# A helical minibinder against a DksA/TraR zinc finger protein

The target was a DksA/TraR C4-type zinc finger domain-containing protein from an unclassified Nocardioides, and the sequence used may represent one domain of it.

Target sequence: MLLRRQEDPMRVHPGLSPAGLTQSGSGTIPPPDDGQLLERIAADLELAATAREAQLRALPPPTTPVAVAHRESVQRILQDIRAAQAELADGSYGSCRRCGARTDLARALSRPWAPLCGSCSAR

The starting design was a three-helix minibinder of 89 residues.

Starting sequence: SRRRRRLARRLRRALRRALREFERVERQLPGEVLGADEIDTRRLAREVLRAIERSPEASEEVIAIIRFLLRQLRRAIRRILRRARRRAA

The two are predicted to dock like this:
């Protein structure tokens, strides 16, 4: 359920509330909670989107099929980044587009816009 | 020109080798977190390499694209390896 935000990574509030707040100050460094992971993912996506946008602005009009494919590939990557940013904003971030499996947010740092989970992307 | 075609073939092979090296590094360092830009670079290199294989060309435009991607892949590999060495130290 993409639009209903049934998978709400930014609002994984049950995981966010107990992860950092219930442990009280015992002197140990708490692990990153979902909110911190989502912020890191959002920052990474913003940098990547900015880089792809700059790349598109710098590309000259293509004159060969390979240059067309190059430009189209950059466009597709940017589209995937923007889709992931939208999913973060609406709380649905973290679901594989092929099988629906939820992504562990810590692993999502390595593949923040990947539309497929590890097993689906291995093919 | 024959010289340009030879250069394009050499650069295409270098790009394929760099992509394989990136993928090897990724497999050998599963605990390393790749940034979005590094993943973009791998994906872009794969897609452009497939396009070159479908339509082999030796234009200056294609050569420039290959040189750009090769540079980006090599930079990404170095960054990943440096991070891995610092974590192991």
């Amino acid at each position: 359920m993409l639009l209903r935000r049934q998978e709400d990574p930014m609002r994984v509030h049950p995981g966010l509330s107990p992860a950092g707040l219930t442990q009280s100050g015992s002197g140990t460094i708490p692990p990153p909670d979902d909110g911190q992971l989502l912020e890191r993912i959002a920052a990474d996506l913003e940098l990547a989107a900015t880089a792809r946008e700059a790349q598109l602005r710098a590309l000259p009009p293509p004159t060969t099929p390979v240059a067309v494919a190059h430009r189209e590939s950059v466009q597709r990557i940017l589209q995937d980044i923007r889709a992931a940013q939208a999913e973060l904003a609406d709380g649905s971030y973290g679901s594989c587009r092929r099988c629906g499996a939820r992504t562990d947010l810590a692993r999502a740092l390595s593949r923040p816009w990947a539309p497929l989970c590890g097993s689906c992307s291995a093919r | 020109s024959r010289r340009r075609r030879r250069l394009a073939r050499r650069l295409r092979r270098a790009l394929r080798r760099a992509l394989r090296e990136f993928e090897r590094v990724e497999r050998q360092l599963p605990g390393e977190v790749l940034g979005a830009d590094e993943i973009d670079t791998r994906r872009l290199a794969r897609e452009v390499l497939r396009a070159i294989e479908r339509s082999p060309e030796a234009s200056e435009e294609v050569i420039a694209i290959i040189r750009f991607l090769l540079r980006q892949l090599r930079r990404a590999i170095r960054r990943i390896l440096r991070r891995a060495r610092r974590r192991a130290a």

The site centred on the target's helical stretch from P65 to I81, with A48, R52 and Q55 nearby. The target's P61–T64 loop lay at one end and its A106–W113 segment at the other.

Every structure and binding effect here came from a prediction model, so each is a plausible guess and not a measurement. Each variant was built on the best design so far, the incumbent, and its edits were carried forward only if it took over that role.

## The middle of helix 2

The first variant changed the binder's L to F at position 44, in helix 2, where leucine had rested against the target's S73, V74 and I77. The edit was predicted to diminish binding severely and was dropped. Phenylalanine touched the target's H70 and S73 but left V74 and I77, while the binder's V33 lost the target's S110. The broad, rigid ring probably could not settle where a smaller aliphatic side chain had fitted.

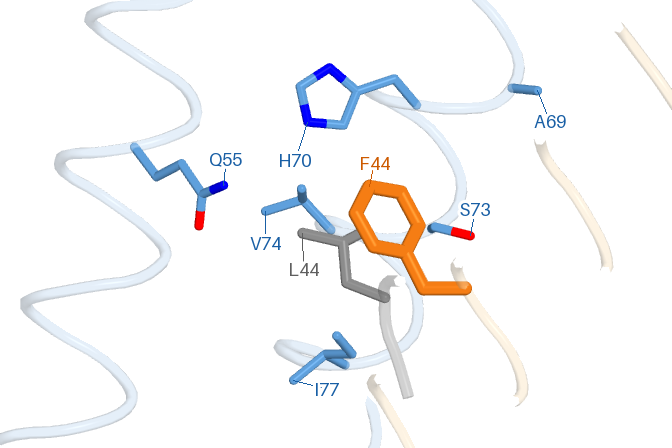
L to F at binder position 44 near the target's H70, S73, V74 and I77, with the old side chain gray, the new one orange and target residues blue. The close-ups each come from a single predicted structure, whose polar contacts are dashed; the text follows the consensus of the predictions, so the two can differ.

One turn earlier came D to I at position 40. Aspartate had lain against the target's R52, I77 and W113, making a salt bridge with R52 and a hydrogen bond to W113. This variant was predicted to boost binding and became the incumbent. Isoleucine kept the same neighbours without either polar bond, and the binder's V33 again left the target's S110. Burying a carboxylate costs it its surrounding water, so a hydrocarbon likely suited a spot lined by isoleucine, tryptophan and an arginine's aliphatic stem.

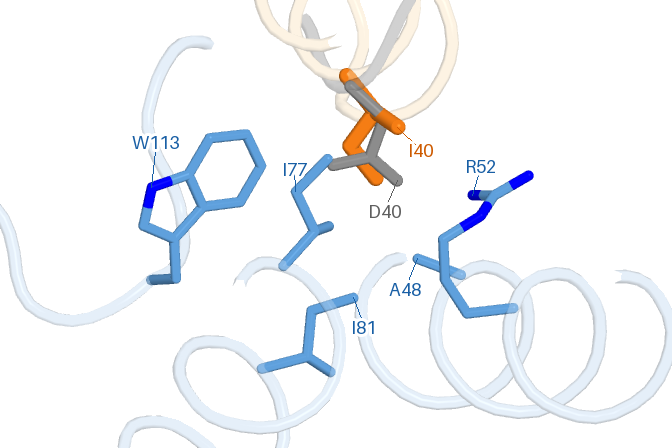
D to I at binder position 40, among the target's A48, R52, I77, I81 and W113.

## The binder's loops and the end of helix 3

In the loop before helix 2, the next edit was L to F at position 34, where leucine had only grazed the target's L109 and S110. It was predicted to be tolerated, with no gain. The binder shifted its pose and phenylalanine found no lasting partner, suggesting that this position offered little to pack against.

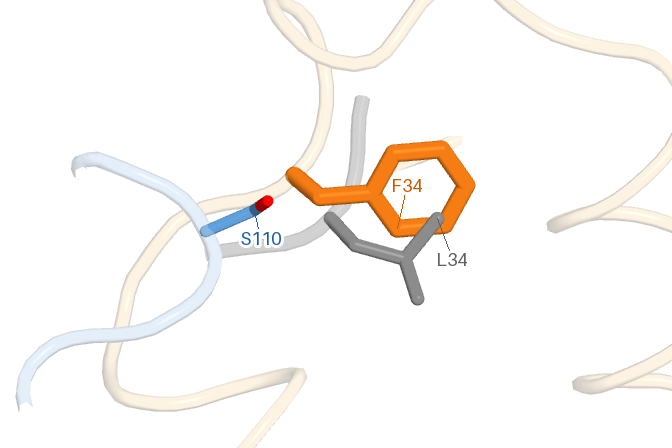
L to F at binder position 34, with the target's S110.

Another variant combined S to Q at position 59, in the loop before helix 3, with R to L at position 86, late in that helix. Serine had brushed the target's T64, and arginine had sat near the like charge of the target's R4. Affinity was expected to stay about the same. Glutamine packed against T64 as the binder's E57 left it, and leucine made no stable contact. The binder's E26 gained a salt bridge with the target's R111, and its I65 reached the target's V66, yet these additions did not add up to a benefit.

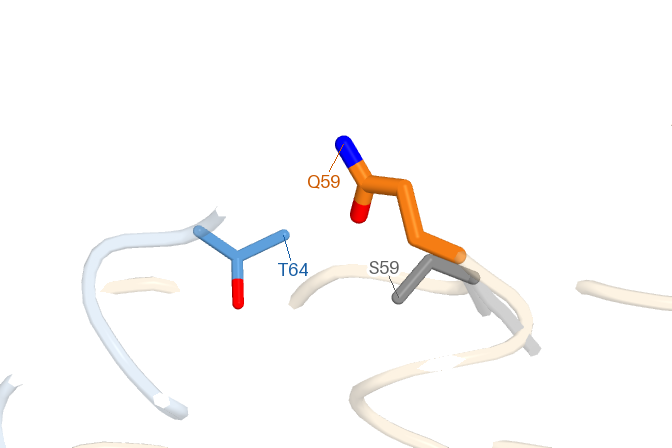
S to Q at binder position 59, beside the target's T64.

The arginine near the target's R4 was then edited alone, R to M at position 86. Binding was predicted to be essentially unchanged. Methionine, like leucine, had no regular target partner, so the repulsion it removed had probably been weak.

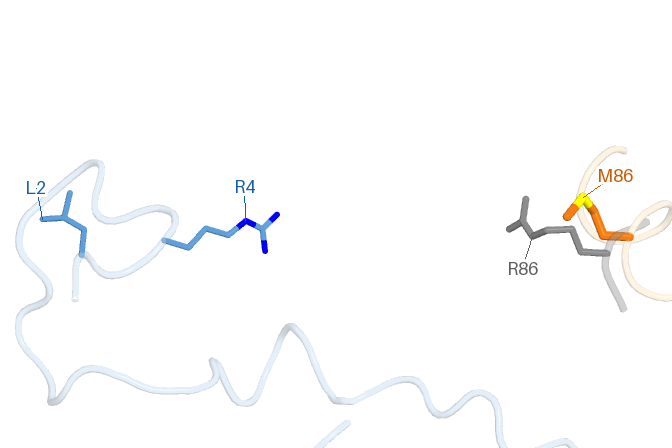
R to M at binder position 86, with the target's L2 and R4.

Next, E to R at position 57 reversed the charge of a binder loop residue that had leaned on the target's T64. The reversal was predicted to be neutral. Arginine made no persistent contact, while the binder's I65 picked up the target's V66. The glutamate's contact appeared dispensable.

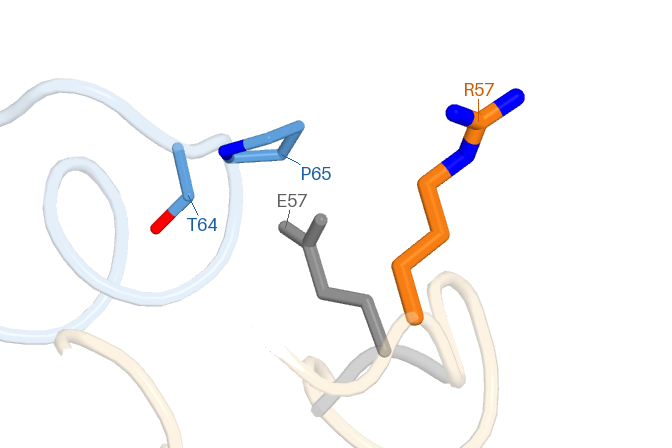
E to R at binder position 57, near the target's T64 and P65.

## Helix 2 and the edges of the site

Helix 2 then received both I to F at position 39 and E to D at position 47. Isoleucine had packed against the target's S110, R111 and W113. Glutamate had touched and hydrogen-bonded to the target's S73 and formed a salt bridge with R76. Together the edits were predicted to be tolerated, without improving on the incumbent. Phenylalanine kept R111 and W113, and aspartate preserved the glutamate's interactions. The binder's A36 and A51 gained the target's W113 and V66, respectively, while its L44 lost a contact it had by then made with the target's H70. These exchanges may simply have balanced.

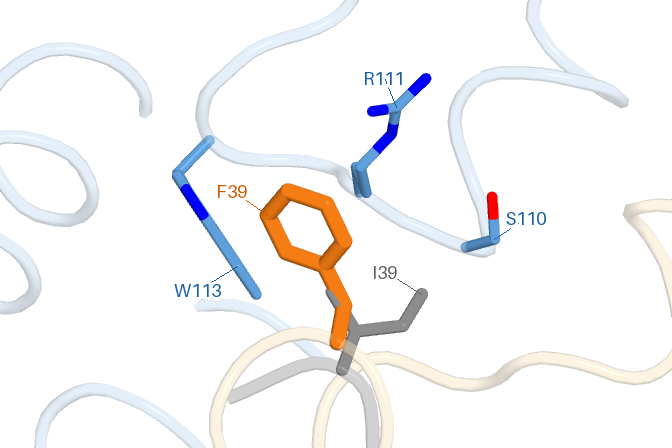
I to F at binder position 39, with the target's S110, R111 and W113.

The following variant isolated E to D at position 47, the partner of the target's S73 and R76. It was expected to leave affinity much as it was. Aspartate again held both partners, and the same changes recurred at the binder's A51 and L44. A carboxylate could apparently serve here at either length.

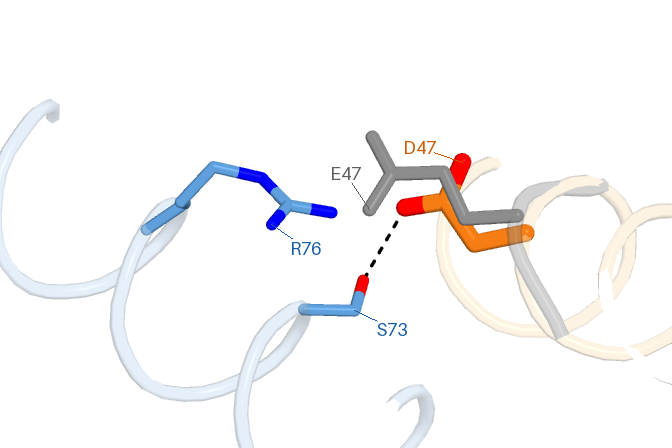
E to D at binder position 47, with the target's S73 and R76.

In the loop after helix 1 came G to H at position 31, where glycine had scarcely met the target's S110. This edit was predicted to stabilize the complex, and the variant became the incumbent. Histidine packed against the target's R107. In addition, the binder's E26 formed a salt bridge with the target's R111, and its E57 hydrogen-bonded to the target's T64. An imidazole ring can lie against an arginine, which may have helped secure this edge, and replacing glycine may also have stiffened the loop.

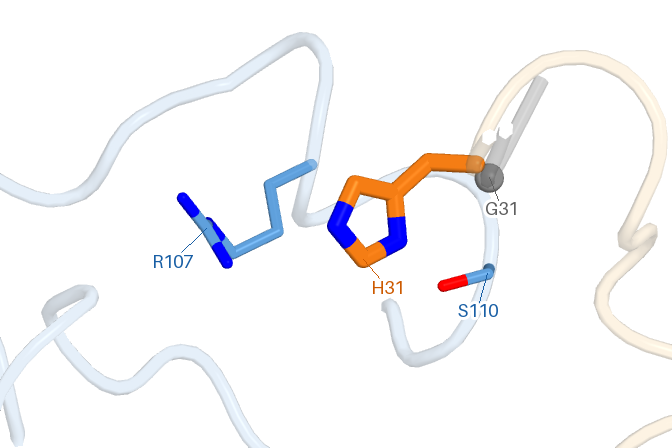
G to H at binder position 31, with the target's R107 and S110.

At the opposite edge, E to D at position 57 shortened the side chain that now touched and hydrogen-bonded to the target's T64. The predicted effect on binding was negligible. Aspartate hardly reached T64, which suggested that this hydrogen bond had contributed little to the previous gain.

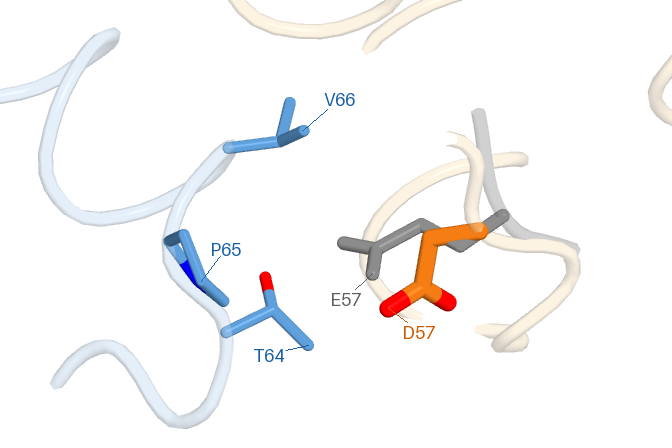
E to D at binder position 57, near the target's T64, P65 and V66.

Near the start of helix 2, one variant paired A to P at position 36 with I to V at position 39. Alanine had touched the target's P112, and isoleucine its S110, R111 and W113. The pair was predicted to make little difference to stability. Proline, which often fits a helix's first turn, contacted the target's D44, P112 and W113, while valine kept isoleucine's partners. The binder's A51 gained the target's V66, but its L44 lost H70, its E26 lost the R111 salt bridge, and its R43 approached the like-charged target R76. Gains and losses plausibly cancelled.

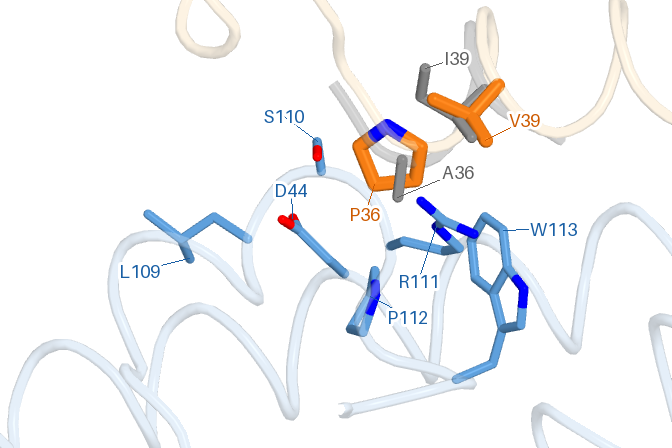
A to P at binder position 36 and I to V at position 39, with the target's D44 and L109–W113.

The edit A to G at position 89 altered the binder's last residue, which had no regular contact with the target. It was predicted to be tolerated and no more. Glycine stayed equally unengaged, as might be expected at a loose chain end.

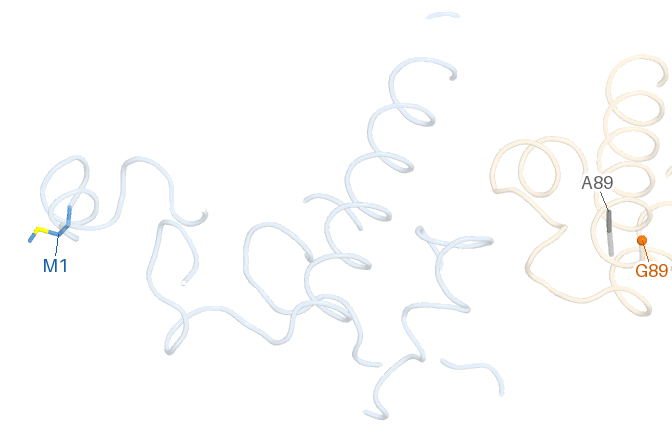
A to G at binder position 89, with the target's M1.

In helix 1, E to D at position 26 altered the binder's salt-bridge partner for the target's R111. The edit was expected to reduce affinity and was discarded. Aspartate barely reached R111. The binder's H31 also lost the target's R107, A36 lost P112 and E57 lost its hydrogen bond to T64, while the binder's R43 neared the target's R76. The shorter side chain may have unsettled this whole edge. The broken bridge alone was an incomplete explanation, since it had come and gone in other variants with little predicted effect.

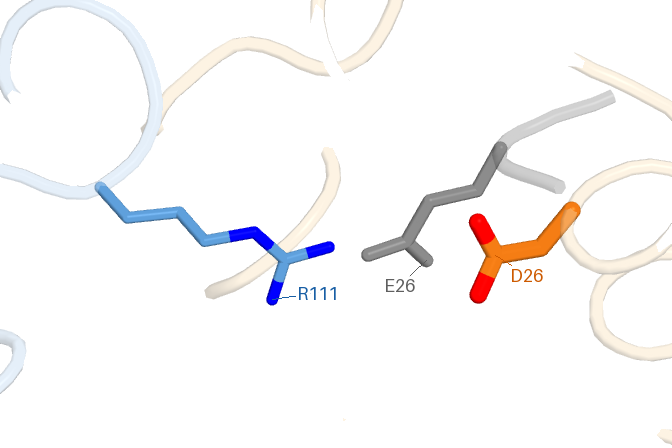
E to D at binder position 26, with the target's R111.

## Helix 3, its neighbouring helix and the loop between

A variant spanning two helices combined L to I at position 44 with L to Y at position 69. The binder's L44 had packed against the target's H70, S73 and V74, whereas L69, in helix 3, had no consistent partner. The combination was predicted to be advantageous and became the incumbent. Isoleucine kept only V74, while tyrosine lay against the target's H70 and hydrogen-bonded to Q55 and H70. The binder's A51 and S55 also gained the target's V66 and P65, respectively. A ring bearing a hydroxyl plausibly suited this partly polar patch, but neither edit was tried alone, so neither could take the credit.

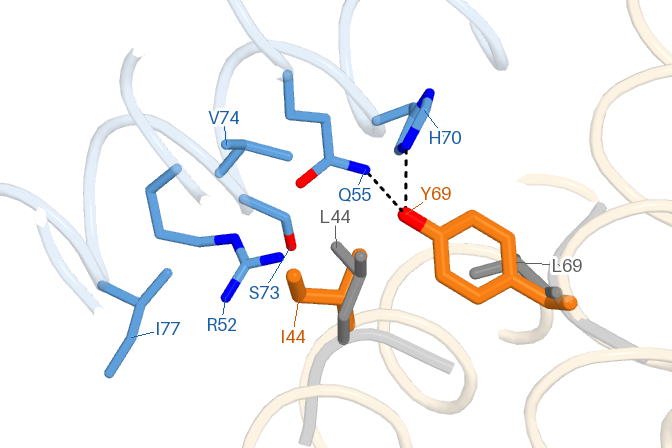
L to I at binder position 44 and L to Y at position 69, with the target's Q55, H70, S73, V74 and I77.

Further along helix 3 came Q to E at position 72 and R to K at position 79, neither of which had engaged the target. No appreciable change in binding was predicted. The new side chains also stayed clear of the target, probably explaining their small effect, although the binder's S55 lost the target's P65.

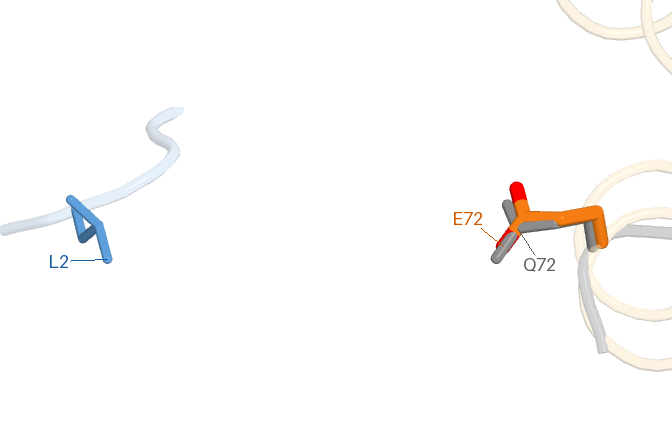
Q to E at binder position 72, with the target's L2.

In the loop after helix 2, S to F at position 55 replaced the serine that touched the target's P65. Affinity was expected to hold level. Phenylalanine also rested on P65, and the binder's I44 reached the target's I77. Aromatic rings often pack well against proline, and the contacts did not reveal why no gain followed.

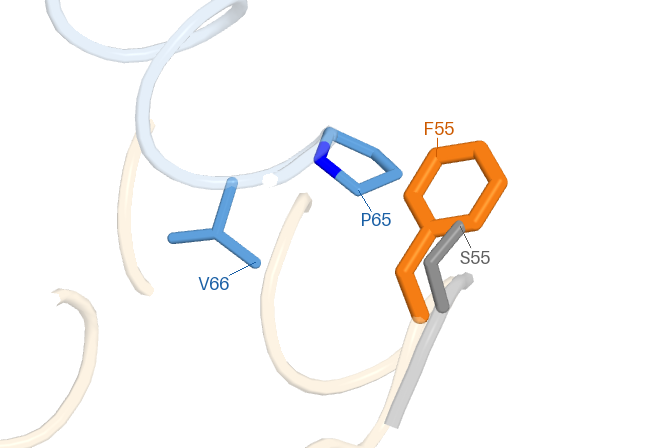
S to F at binder position 55, with the target's P65 and V66.

In the same loop, E to I at position 57 put a hydrocarbon where glutamate had touched the target's T64. This was predicted neither to stabilize nor to destabilize the complex. Isoleucine only skimmed the target's P65. With arginine and aspartate also tolerated, the position seemed largely indifferent to chemistry.

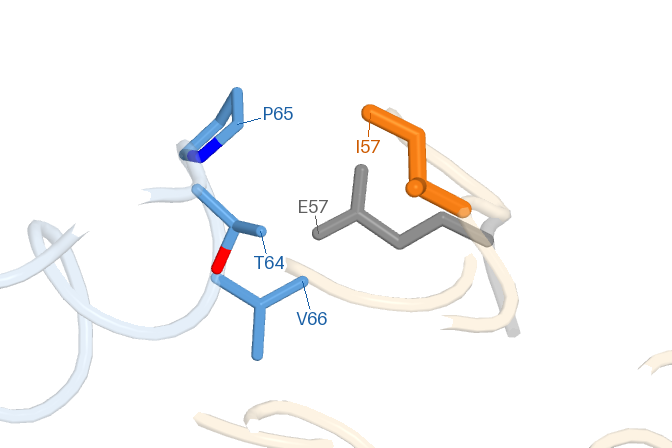
E to I at binder position 57, near the target's T64, P65 and V66.

The edit R to G at position 75 removed a helix 3 side chain that had no steady hold on the target. It was predicted to be tolerated, and the incumbent stood. Glycine made no contact either, though the binder's H31 gained a hydrogen bond to the backbone of the target's A106. Glycine usually weakens helices, but no net cost appeared here.

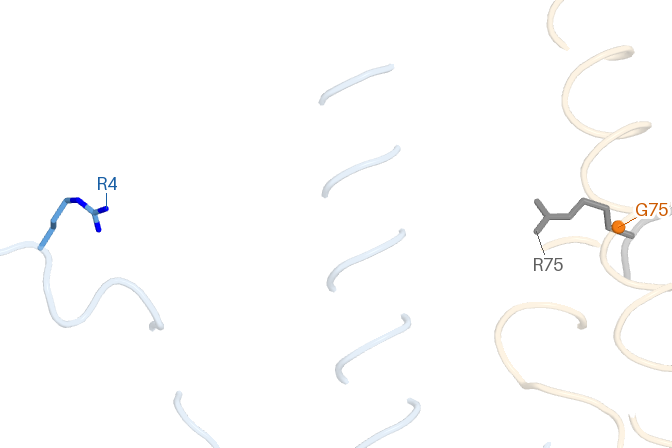
R to G at binder position 75, with the target's R4.

## The whole interface

The best design carried G to H at position 31, D to I at position 40, L to I at position 44 and L to Y at position 69. It was predicted to bind far better than the start, and its interface was modelled with confidence.

Final sequence: SRRRRRLARRLRRALRRALREFERVERQLPHEVLGADEIITRRIAREVLRAIERSPEASEEVIAIIRFYLRQLRRAIRRILRRARRRAA

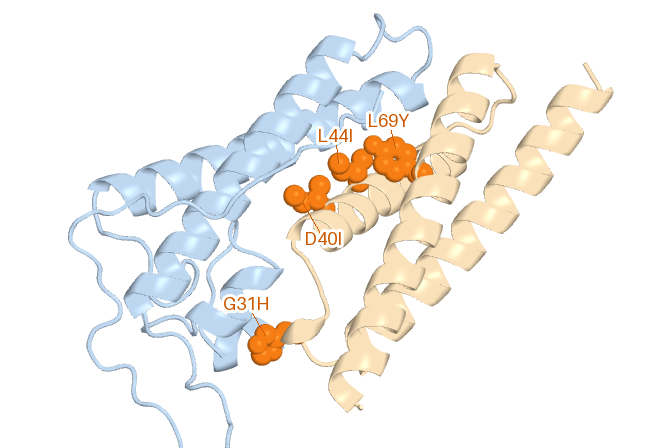
The final complex, with the target pale blue, the binder pale orange and the side chains that differ from the start as orange spheres.

The predictions favored an aliphatic centre on the binder's helix 2, with isoleucine at position 40 against the target's R52, I77 and W113, and leucine or isoleucine at position 44 against V74. Isoleucine at binder position 44 was favored together with tyrosine at 69, facing the target's Q55 and H70. At the edge, histidine at binder position 31 suited the target's R107, and glutamate at 26 had the reach for R111. Either acid served at binder position 47, beside the target's S73 and R76.

Other contacts persisted but were never tested. The binder's R43 paired with the target's D80, its E61 hydrogen-bonded to T63 and T64, and its V48, I52, V62 and I65 covered the target's surface from T64 to H70.

The predictions argued against phenylalanine at binder position 44 and aspartate at 26 or 40. They showed little to gain from the edits tried at binder positions 34, 55, 57 and 59, or from position 72 onward.